Client: The target is 5-formyltetrahydrofolate cyclo-ligase from Paenibacillaceae.

Target sequence: MEYGSRHAGKAALRREMAALRDRIPEPERHLRSERACRHAAEWLRERGADCFLAYASFRSELDTRPLLEWGWRSGLAVLLPVCNTADRSLELYRVRSFDELKRGAYGVPEPDPAQAERWQDARSIGAVFVPGLAFAPDGSRLGYGGGYYDRFAGRMRASGGAARWMGLAFGVQIVPEVPVEPHDARLDGYITEDGVYRLPRRGGCSDGGREADAFQ

Starting binder: MREGRASYGIVSLVYELADELGISLDEVFENPEYMNEVRRLARERARSEEDKRLFEETLERMKRNYEERRRR

The predicted pose of the binder on its target:
């Protein structure tokens, strides 16, 4: 495996992007997170989604709590992941309120297995909001290096799932290009405080013109 | 049966710390000095003794899983 030089380049970019994110002042991070979550909520409503997977924010990541709250108020199934380190998979839990989260390590809230419902129906998921350090217009994503979301995307696709995969991140995390491996999952777009960006759909299934715009 | 469940935050931190050292997680698991450095950096970020305990448990589980995958 030619891991060394590509890993070294990815590792350096990860450090750079993490530092950039860490430099966002706390009040600004809060404001941008609220705006991004509002865009995500509008996008979910327009899509008619009944169920979505989000992430519980780690360190200086975009704060997803406003999206979780909106999902609960709006009657959607809101899912959060837990890692399984044996096979690098994600176990999904439906969380109905903050009361079903426990205070996790390093301050990250986590689904409480005693209260949260283990969710096994991947086909029911209409959208996956993916964390990462950087995102590009071609749908590539620089993740944290474990491949958990990439494996999950593969499993979902193999089962016939139709979820849209959207990065949910700050505008500063959008870069012109990201180094990719052949097995890295491609996203359908990303959402930032500035709005929703959607990749054009592949193939000729569209209505004969270019694919639908940035609103869907 | 062994539970593989782990905090997303801790797993993310393990990968982040390897990046800070400029090495792969595989190299961390194969070298006791890198394991110790990762532990040191995690302790600096810990908010409690519980954080330290959970990090150590997760790191060791990930190392064991790495070793099992290599034997296959």
């Amino acid at each position: 495996m030619e891991y060394g030089s590509r890993h070294a380049g990815k590792a350096a970019l990860r450090r750079e992007m993490a530092a950039l994110r860490d430099r966002i002042p706390e009040p600004e991070r809060h404001l941008r997170s609220e705006r991004a979550c509002r865009h995500a909520a509008e996008w979910l409503r327009e899509r008619g989604a009944d169920c979505f997977l989000a992430y519980a924010s780690f360190r200086s990541e975009l704060d997803t709590r406003p999206l979780l709250e909106w999902g609960w108020r709006s009657g959607l199934a809101v899912l959060l992941p837990v890692c399984n380190t044996a096979d690098r998979s994600l176990e999904l839990y439906r969380v109905r309120s903050f009361d079903e989260l426990k205070r996790g390590a390093y301050g990250v809230p986590e689904p409480d297995p005693a209260q949260a419902e283990r969710w096994q129906d991947a086909r029911s998921i209409g959208a996956v909001f993916v964390p990462g350090l950087a995102f590009a217009p071609d749908g590539s994503r620089l993740g944290y290096g474990g491949g958990y979301y990439d494996r999950f995307a593969g499993r979902m696709r193999a089962s016939g799932g139709a979820a849209r995969w959207m990065g949910l991140a700050f505008g500063v995390q959008i870069v012109p290009e990201v180094p990719v491996e052949p097995h890295d999952a491609r996203l359908d777009g990303y959402i930032t405080e500035d709005g929703v960006y959607r990749l054009p759909r592949r193939g000729g299934c569209s209505d004969g013109g270019r694919e639908a715009d940035a609103f869907q | 049966m062994r539970e593989g469940r782990a905090s997303y935050g801790i797993v993310s931190l393990v990968y982040e710390l390897a990046d800070e050292l400029g090495i792969s997680l595989d190299e961390v698991f194969e070298n006791p000095e890198y394991m110790n450095e990762v532990r040191r950096l995690a302790r600096e970020r810990a908010r409690s003794e519980e954080d330290k305990r959970l990090f150590e448990e997760t790191l060791e589980r990930m190392k064991r899983n790495y070793e099992e995958r290599r034997r296959r």

Consultant: Every structure and effect discussed here is predicted, and none rests on a binding measurement.

Client: What do the binder substitutions Ala6Phe and Ser12Pro do?

Consultant: Loop residue Ala6 pairs its backbone with that of target Cys83, and Ser12, in helix 1, touches target Phe58. Computed binding goes down sharply, and no reliable pose emerges. Proline may disrupt the helix, though the phenylalanine could also contribute.

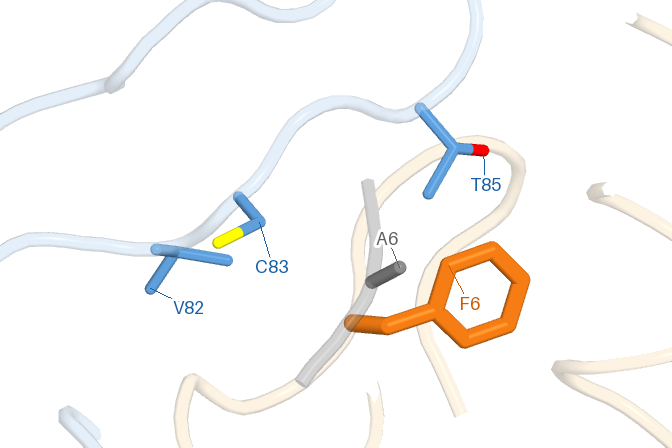
Ala6Phe, with the old side chain gray, the new one orange, and target Val82, Cys83 and Thr85 blue. In every panel, a dashed line is a polar contact in that particular model; a bond that most other predictions lack is treated as absent in the text.

Client: What about Gly9Ala with Ser12Arg?

Consultant: Gly9 grazes target Phe58 and Val108, a helical turn from Ser12. Computed binding goes up, and this mutant becomes the parent sequence. Ala9 rests against target Val108, while Arg12 contacts target Phe58 and Tyr144 and forms a salt bridge with Glu61. Charge pairing and a steadier helix may both help.

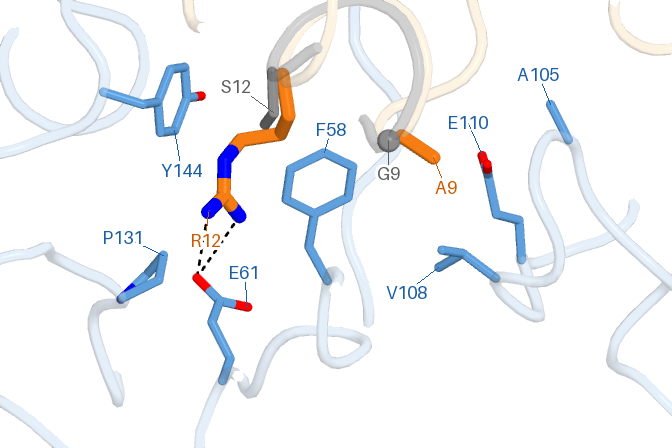
Gly9Ala and Ser12Arg among target Phe58, Glu61, Val108 and Tyr144.

Client: And Asp19Phe with Asp51Met?

Consultant: Asp19 forms a salt bridge with target Arg14, and Asp51, in helix 4, hydrogen-bonds to the backbone of target Tyr106. The pair is computed to be unfavorable. Phe19 reaches target Leu133 and Tyr144, but this added packing apparently cannot replace the two lost polar interactions.

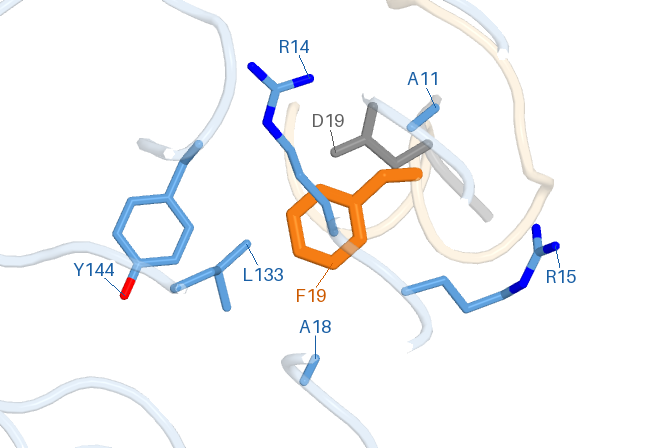
Asp19Phe near target Arg14, Leu133 and Tyr144.

Client: How do Arg2Tyr, Glu3Asn, Leu13Met and Asp51Phe fare?

Consultant: Arg2 pairs with target Glu91, Glu3 brushes target Asn84, and Leu13 and Asp51 both meet target Tyr106. Computed binding goes down steeply. Met13 keeps target Phe58 but loses Tyr106, and Phe51 cannot make the aspartate's hydrogen bond, suggesting a looser hold on that tyrosine's loop.

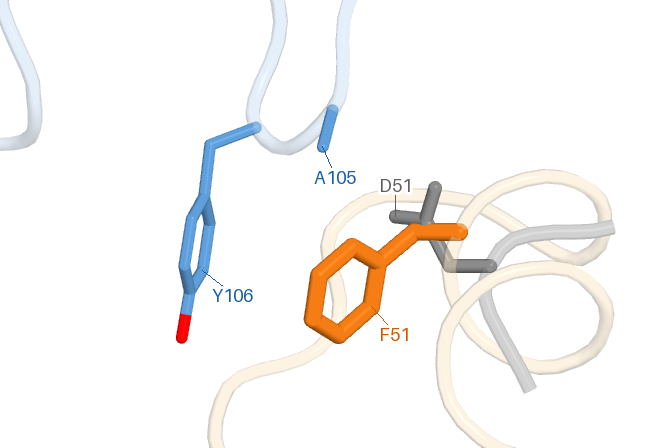
Asp51Phe beside target Ala105 and Tyr106.

Client: What happens with Tyr8Ala, Glu20Gln, Ala46Ile and Phe55Trp?

Consultant: Tyr8 lies against target Tyr55, Pro81 and Cys83, Glu20 skims target Arg15, and Ala46 and Phe55 touch target Tyr106. This mutant is computed to be strongly unfavorable. Ala8 makes only glancing contact, and Ile46 and Trp55 both lose Tyr106, perhaps because they are too bulky to fit around it.

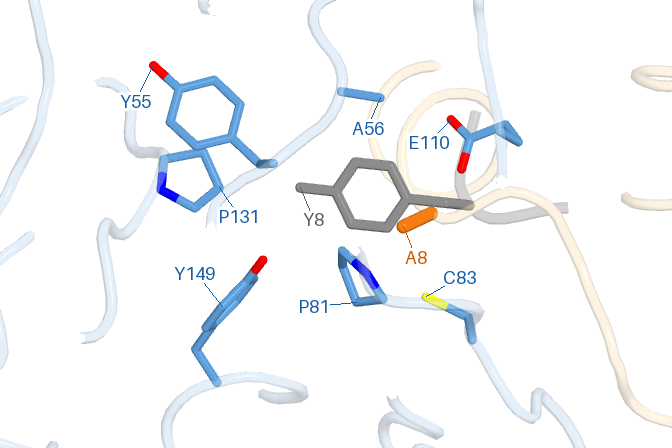
Tyr8Ala among target Tyr55, Pro81 and Cys83.

Client: And Arg5Phe, Val11Ile, Arg12Lys and Met62Ser?

Consultant: Arg5 bonds with target Glu91 and Tyr93, Val11 touches target Cys83 and Tyr148, Arg12 pairs with target Glu61, and Met62 leans on target Thr85. Computed binding goes down a long way. Ile11 and Lys12 keep those contacts, so likelier causes are Phe5 losing the polar bonds and Ser62 scarcely reaching Thr85.

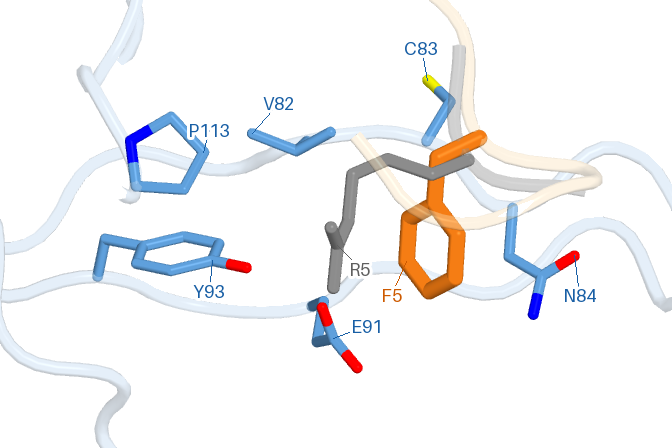
Arg5Phe near target Val82, Glu91 and Tyr93.

Client: What of Arg2Asp, Glu3Asp, Phe55Gln and Arg70Ala?

Consultant: Arg2 pairs with target Glu91 and Phe55 meets target Tyr106, while Glu3 and Arg70 make little or no contact. The set is computed to be very unfavorable, with no dependable pose. Asp2 might repel Glu91, and Gln55 gives up an aromatic surface.

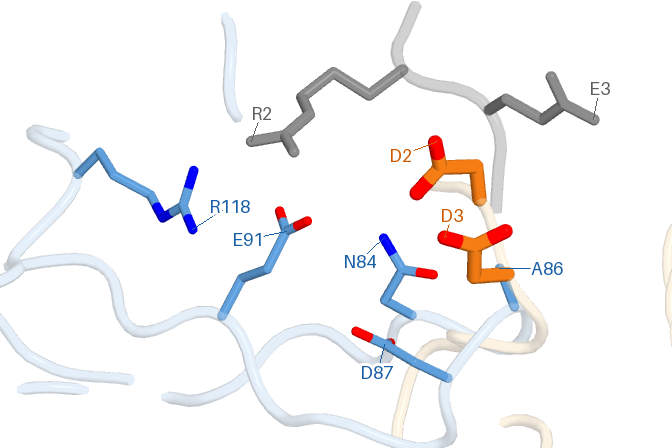
Arg2Asp and Glu3Asp, laid onto the parent sequence's pose, near target Asn84, Glu91 and Arg118.

Client: How about Arg2His, Ser7Tyr, Tyr15Thr and Asp26Ala?

Consultant: Arg2 pairs with target Glu91, Ser7 hydrogen-bonds to target Glu110, and Tyr15 covers target Tyr144, Gly145 and Gly146. Asp26 has no stable partner. Computed binding goes down. Tyr7 adds packing, but both polar bonds disappear and Thr15 no longer reaches Gly146; any of these losses could matter.

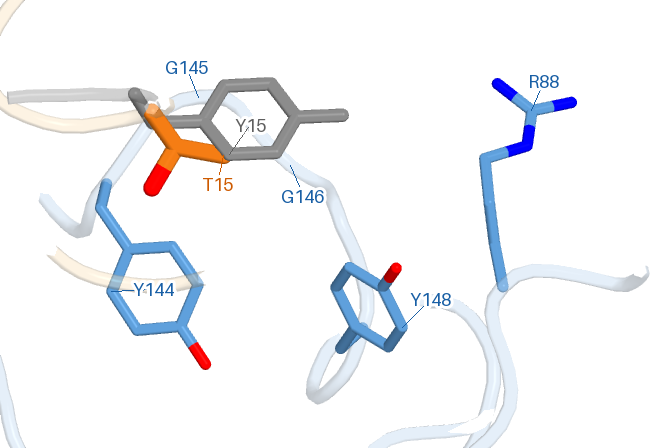
Tyr15Thr beside target Tyr144, Gly145 and Gly146.

Client: And Ala46Tyr with Arg70Asn?

Consultant: Ala46 sits in a loop against target Tyr106, while Arg70 has no lasting target contact. This is computed to be unfavorable. Tyr46 only grazes Tyr106, and binder Ala42 loses its backbone hydrogen bond to that residue, suggesting that the larger ring disturbs a close fit.

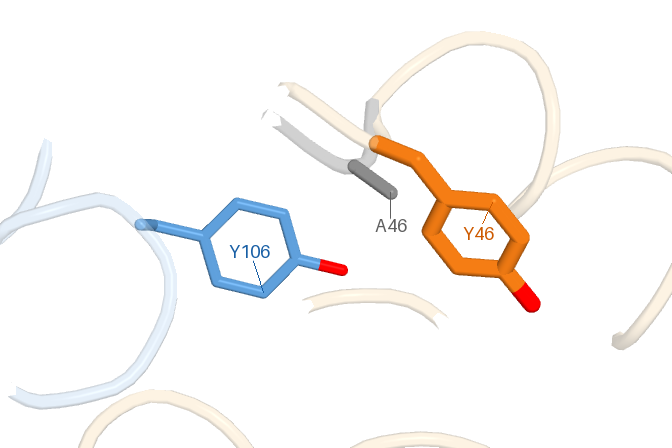
Ala46Tyr beside target Tyr106.

Client: What do Arg12Trp, Arg45Tyr, Ala46Phe and Asp51Trp give?

Consultant: Arg12 pairs with target Glu61, and the other three surround target Tyr106. Computed binding goes down heavily. Trp12 gains target Tyr148 and Tyr45 bonds to target Arg59, but the Glu61 salt bridge, the contact from position 46 and the hydrogen bond from position 51 vanish. Aromatic bulk seems a poor replacement for them.

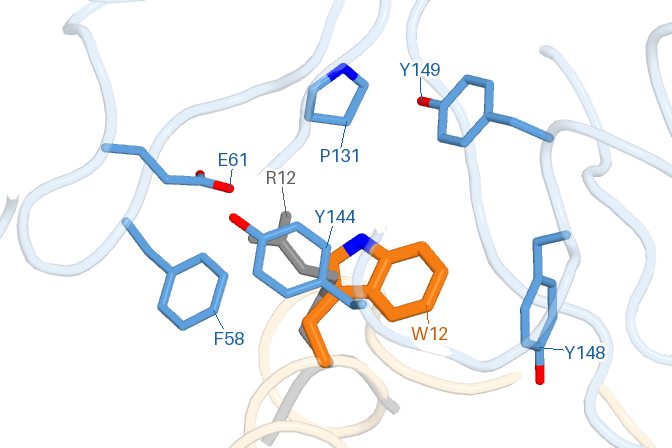
Arg12Trp among target Phe58, Glu61, Tyr144 and Tyr148.

Client: And Gly4Leu, Arg47Lys, Asp51Glu and Asn65Asp?

Consultant: Gly4 and Asn65 hydrogen-bond to target Thr85, while Arg47 and Asp51 contact target Tyr106. The mutant is computed to be unfavorable. Glu51 keeps the bond to Tyr106 and Asp65 adds target Ala86, but Leu4 and Lys47 disengage, which may explain the decline.

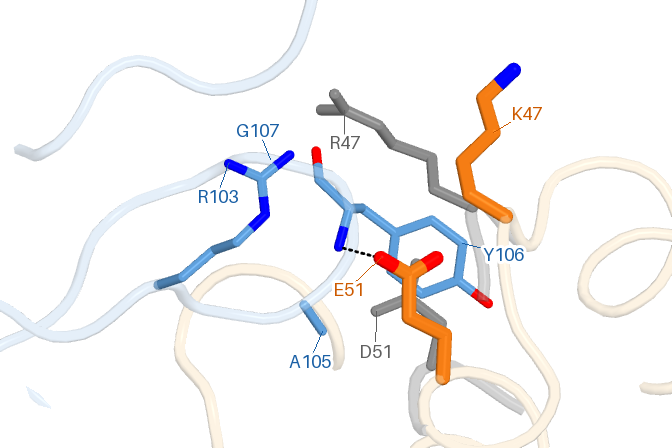
Asp51Glu and Arg47Lys near target Ala105, Tyr106 and Gly107.

Client: How does Ala46Val with Arg70Phe compare?

Consultant: Of the two original residues, only Ala46 steadily touches the target, at Tyr106. Computed binding goes down sharply. Val46 retains that contact, though binder Ile10 loses it, and Phe70 finds no partner. The contacts do not readily explain so large a drop.

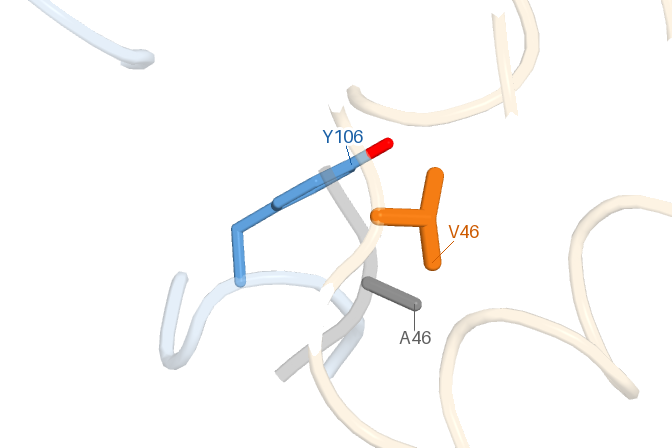
Ala46Val next to target Tyr106.

Client: What about Ser7Asp, Tyr8Leu, Ala9Val and Asp51Met?

Consultant: Ser7 and the backbones of Tyr8 and Ala9 hydrogen-bond to target Glu110, and Asp51 bonds to target Tyr106. The combination is computed to be highly unfavorable, and its placement is uncertain. An aspartate beside Glu110 could be repelled, but no substitution can be singled out.

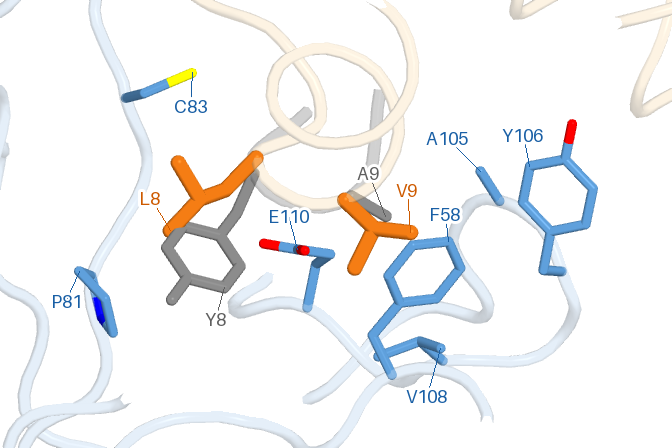
Tyr8Leu and Ala9Val near target Pro81, Cys83, Val108 and Glu110.

Client: And Arg5Pro with Phe55Tyr?

Consultant: Arg5 engages target Val82, Glu91, Tyr93 and Pro113, and Phe55 rests on target Tyr106. Computed binding is essentially unchanged, and the parent sequence stays. Pro5 keeps only Val82, and Tyr55 hardly meets Tyr106. Arg5's polar bonds thus appear dispensable here, which weakens them as an explanation for the Arg5Phe mutant.

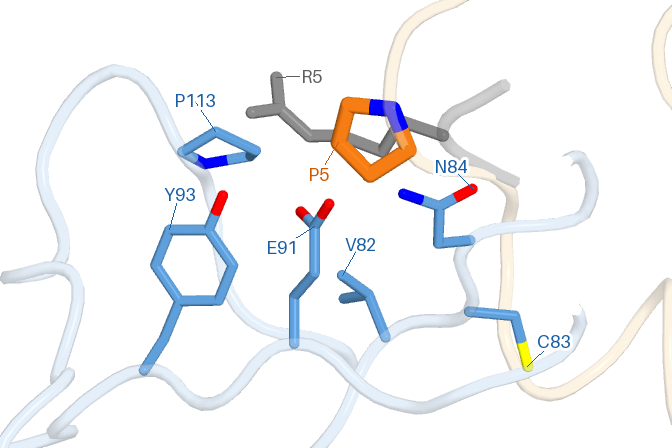
Arg5Pro near target Val82, Glu91, Tyr93 and Pro113.

Client: What happens with Gly4Ser, Tyr8Ala, Leu13Phe and Asn65Asp?

Consultant: Gly4 and Asn65 bond to target Thr85, Tyr8 meets target Tyr55, Pro81 and Cys83, and Leu13 spans target Phe58 and Tyr106. Computed binding goes up, and all four substitutions enter the parent sequence.

Phe13 touches both of those aromatic residues, perhaps filling the space better than leucine. Ser4 and Asp65 keep Thr85 and add target Ala86. Ala8 retains Pro81, and its small size may make room for binder Arg12, which now reaches target Pro131 and the backbone of Ala56. Tyr8Ala and Asn65Asp also occur in unfavorable mutants, so the credit belongs to the combination.

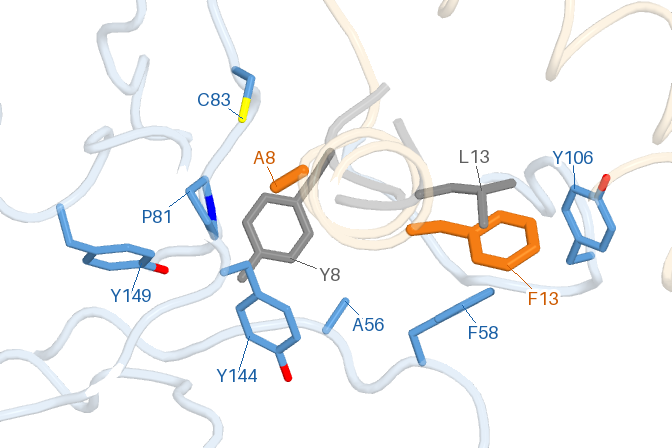
Tyr8Ala and Leu13Phe among target Phe58, Pro81, Cys83 and Tyr106.

Client: And Ala6Val with Arg61Gln?

Consultant: Ala6 makes a backbone bond with target Cys83, and Arg61 only brushes target Thr85. Computed binding holds about level, so neither is kept. Val6 preserves the bond and adds contact with Cys83, while Gln61 stays peripheral. The backbone probably matters more here than a little extra packing.

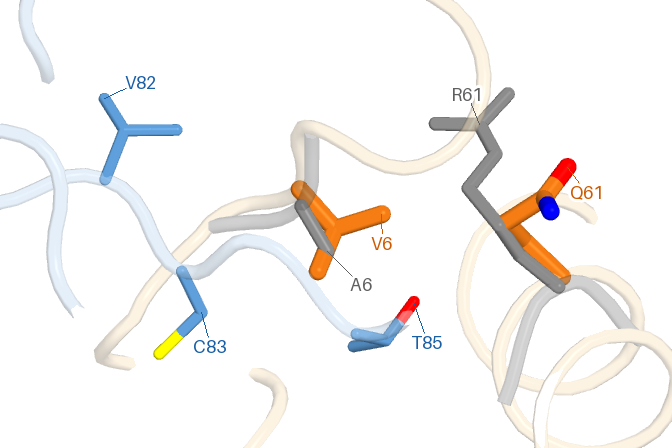
Ala6Val and Arg61Gln near target Val82, Cys83 and Thr85.

Client: What of Ser7Arg with Asp51Tyr?

Consultant: Ser7 lies against target Glu110, and Asp51 bonds to the backbone of target Tyr106. The pair is computed to be strongly unfavorable, leaving no trustworthy pose. Arginine could complement Glu110 in charge, but either new side chain may be too large for its site.

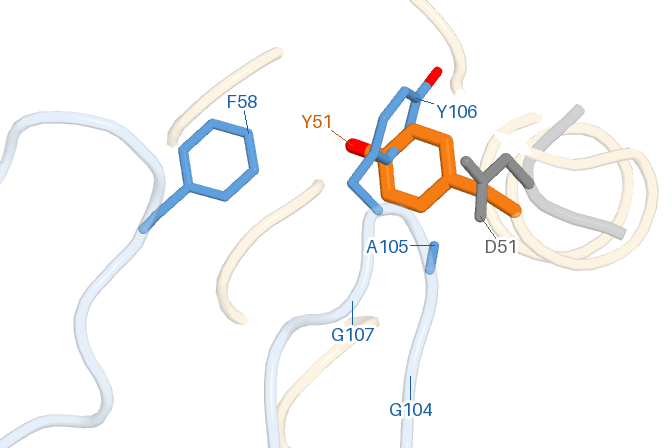
Asp51Tyr, laid onto the parent sequence's pose, near target Ala105, Tyr106 and Gly107.

Client: How do Arg12Asp, Arg43His, Asp65Phe and Arg69Glu fare?

Consultant: Arg12 pairs with target Glu61, Arg43 skims target Tyr106, and Asp65 and Arg69 hydrogen-bond to target Thr85 and Ala86. Computed binding goes down. Asp12 puts a negative charge beside Glu61, Phe65 keeps only packing, and Glu69 loses contact. Repulsion and the missing hydrogen bonds probably share the cost.

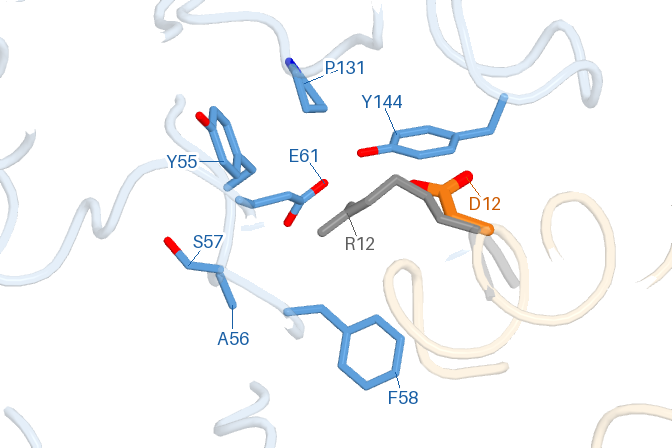
Arg12Asp among target Ala56, Glu61, Pro131 and Tyr144.

Client: Which design is best overall?

Consultant: It carries Gly4Ser, Tyr8Ala, Gly9Ala, Ser12Arg, Leu13Phe and Asn65Asp. Its computed binding is far above that of the starting binder, and its interface is predicted with confidence.

Its sequence: MRESRASAAIVRFVYELADELGISLDEVFENPEYMNEVRRLARERARSEEDKRLFEETLERMKRDYEERRRR

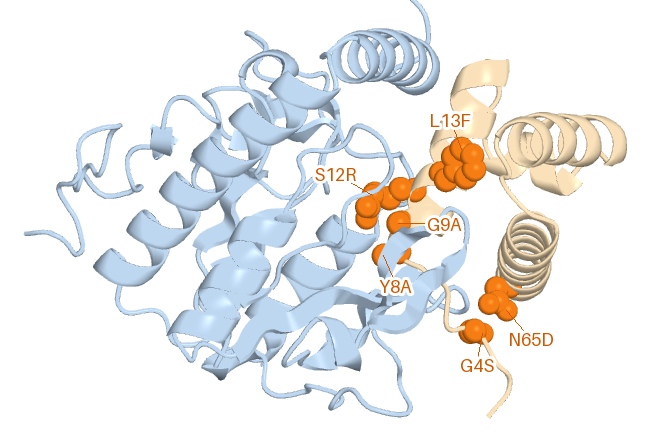
The whole final complex, with the target pale blue, the binder pale orange and the side chains that differ from the start as orange spheres.

Client: So what does this target want from a binder?

Consultant: Since the substitutions come in groups, preferences at single positions are inferences. In helix 1, the predictions favor arginine at 12 facing target Glu61, a hydrophobic side chain such as phenylalanine at 13 against target Phe58 and Tyr106, and tyrosine at 15 over target Tyr144 to Gly146. Small alanines suit 8 and 9 in that setting.

Around target Tyr106, they favor alanine at 46, aspartate at 51 for its hydrogen bond, and phenylalanine at 55, where tyrosine seems tolerated. Along target Cys83 to Ala86, they favor backbone pairing from small residues at 4 and 6, supported by hydrogen bonds from binder Asp65 and Arg69.

The predictions disfavor mutants that put proline, aspartate or tryptophan at 12, enlarge position 46, or replace the binder's Ser7 or Asp51, and they generally disfavor trading a well-placed polar bond for hydrophobic bulk.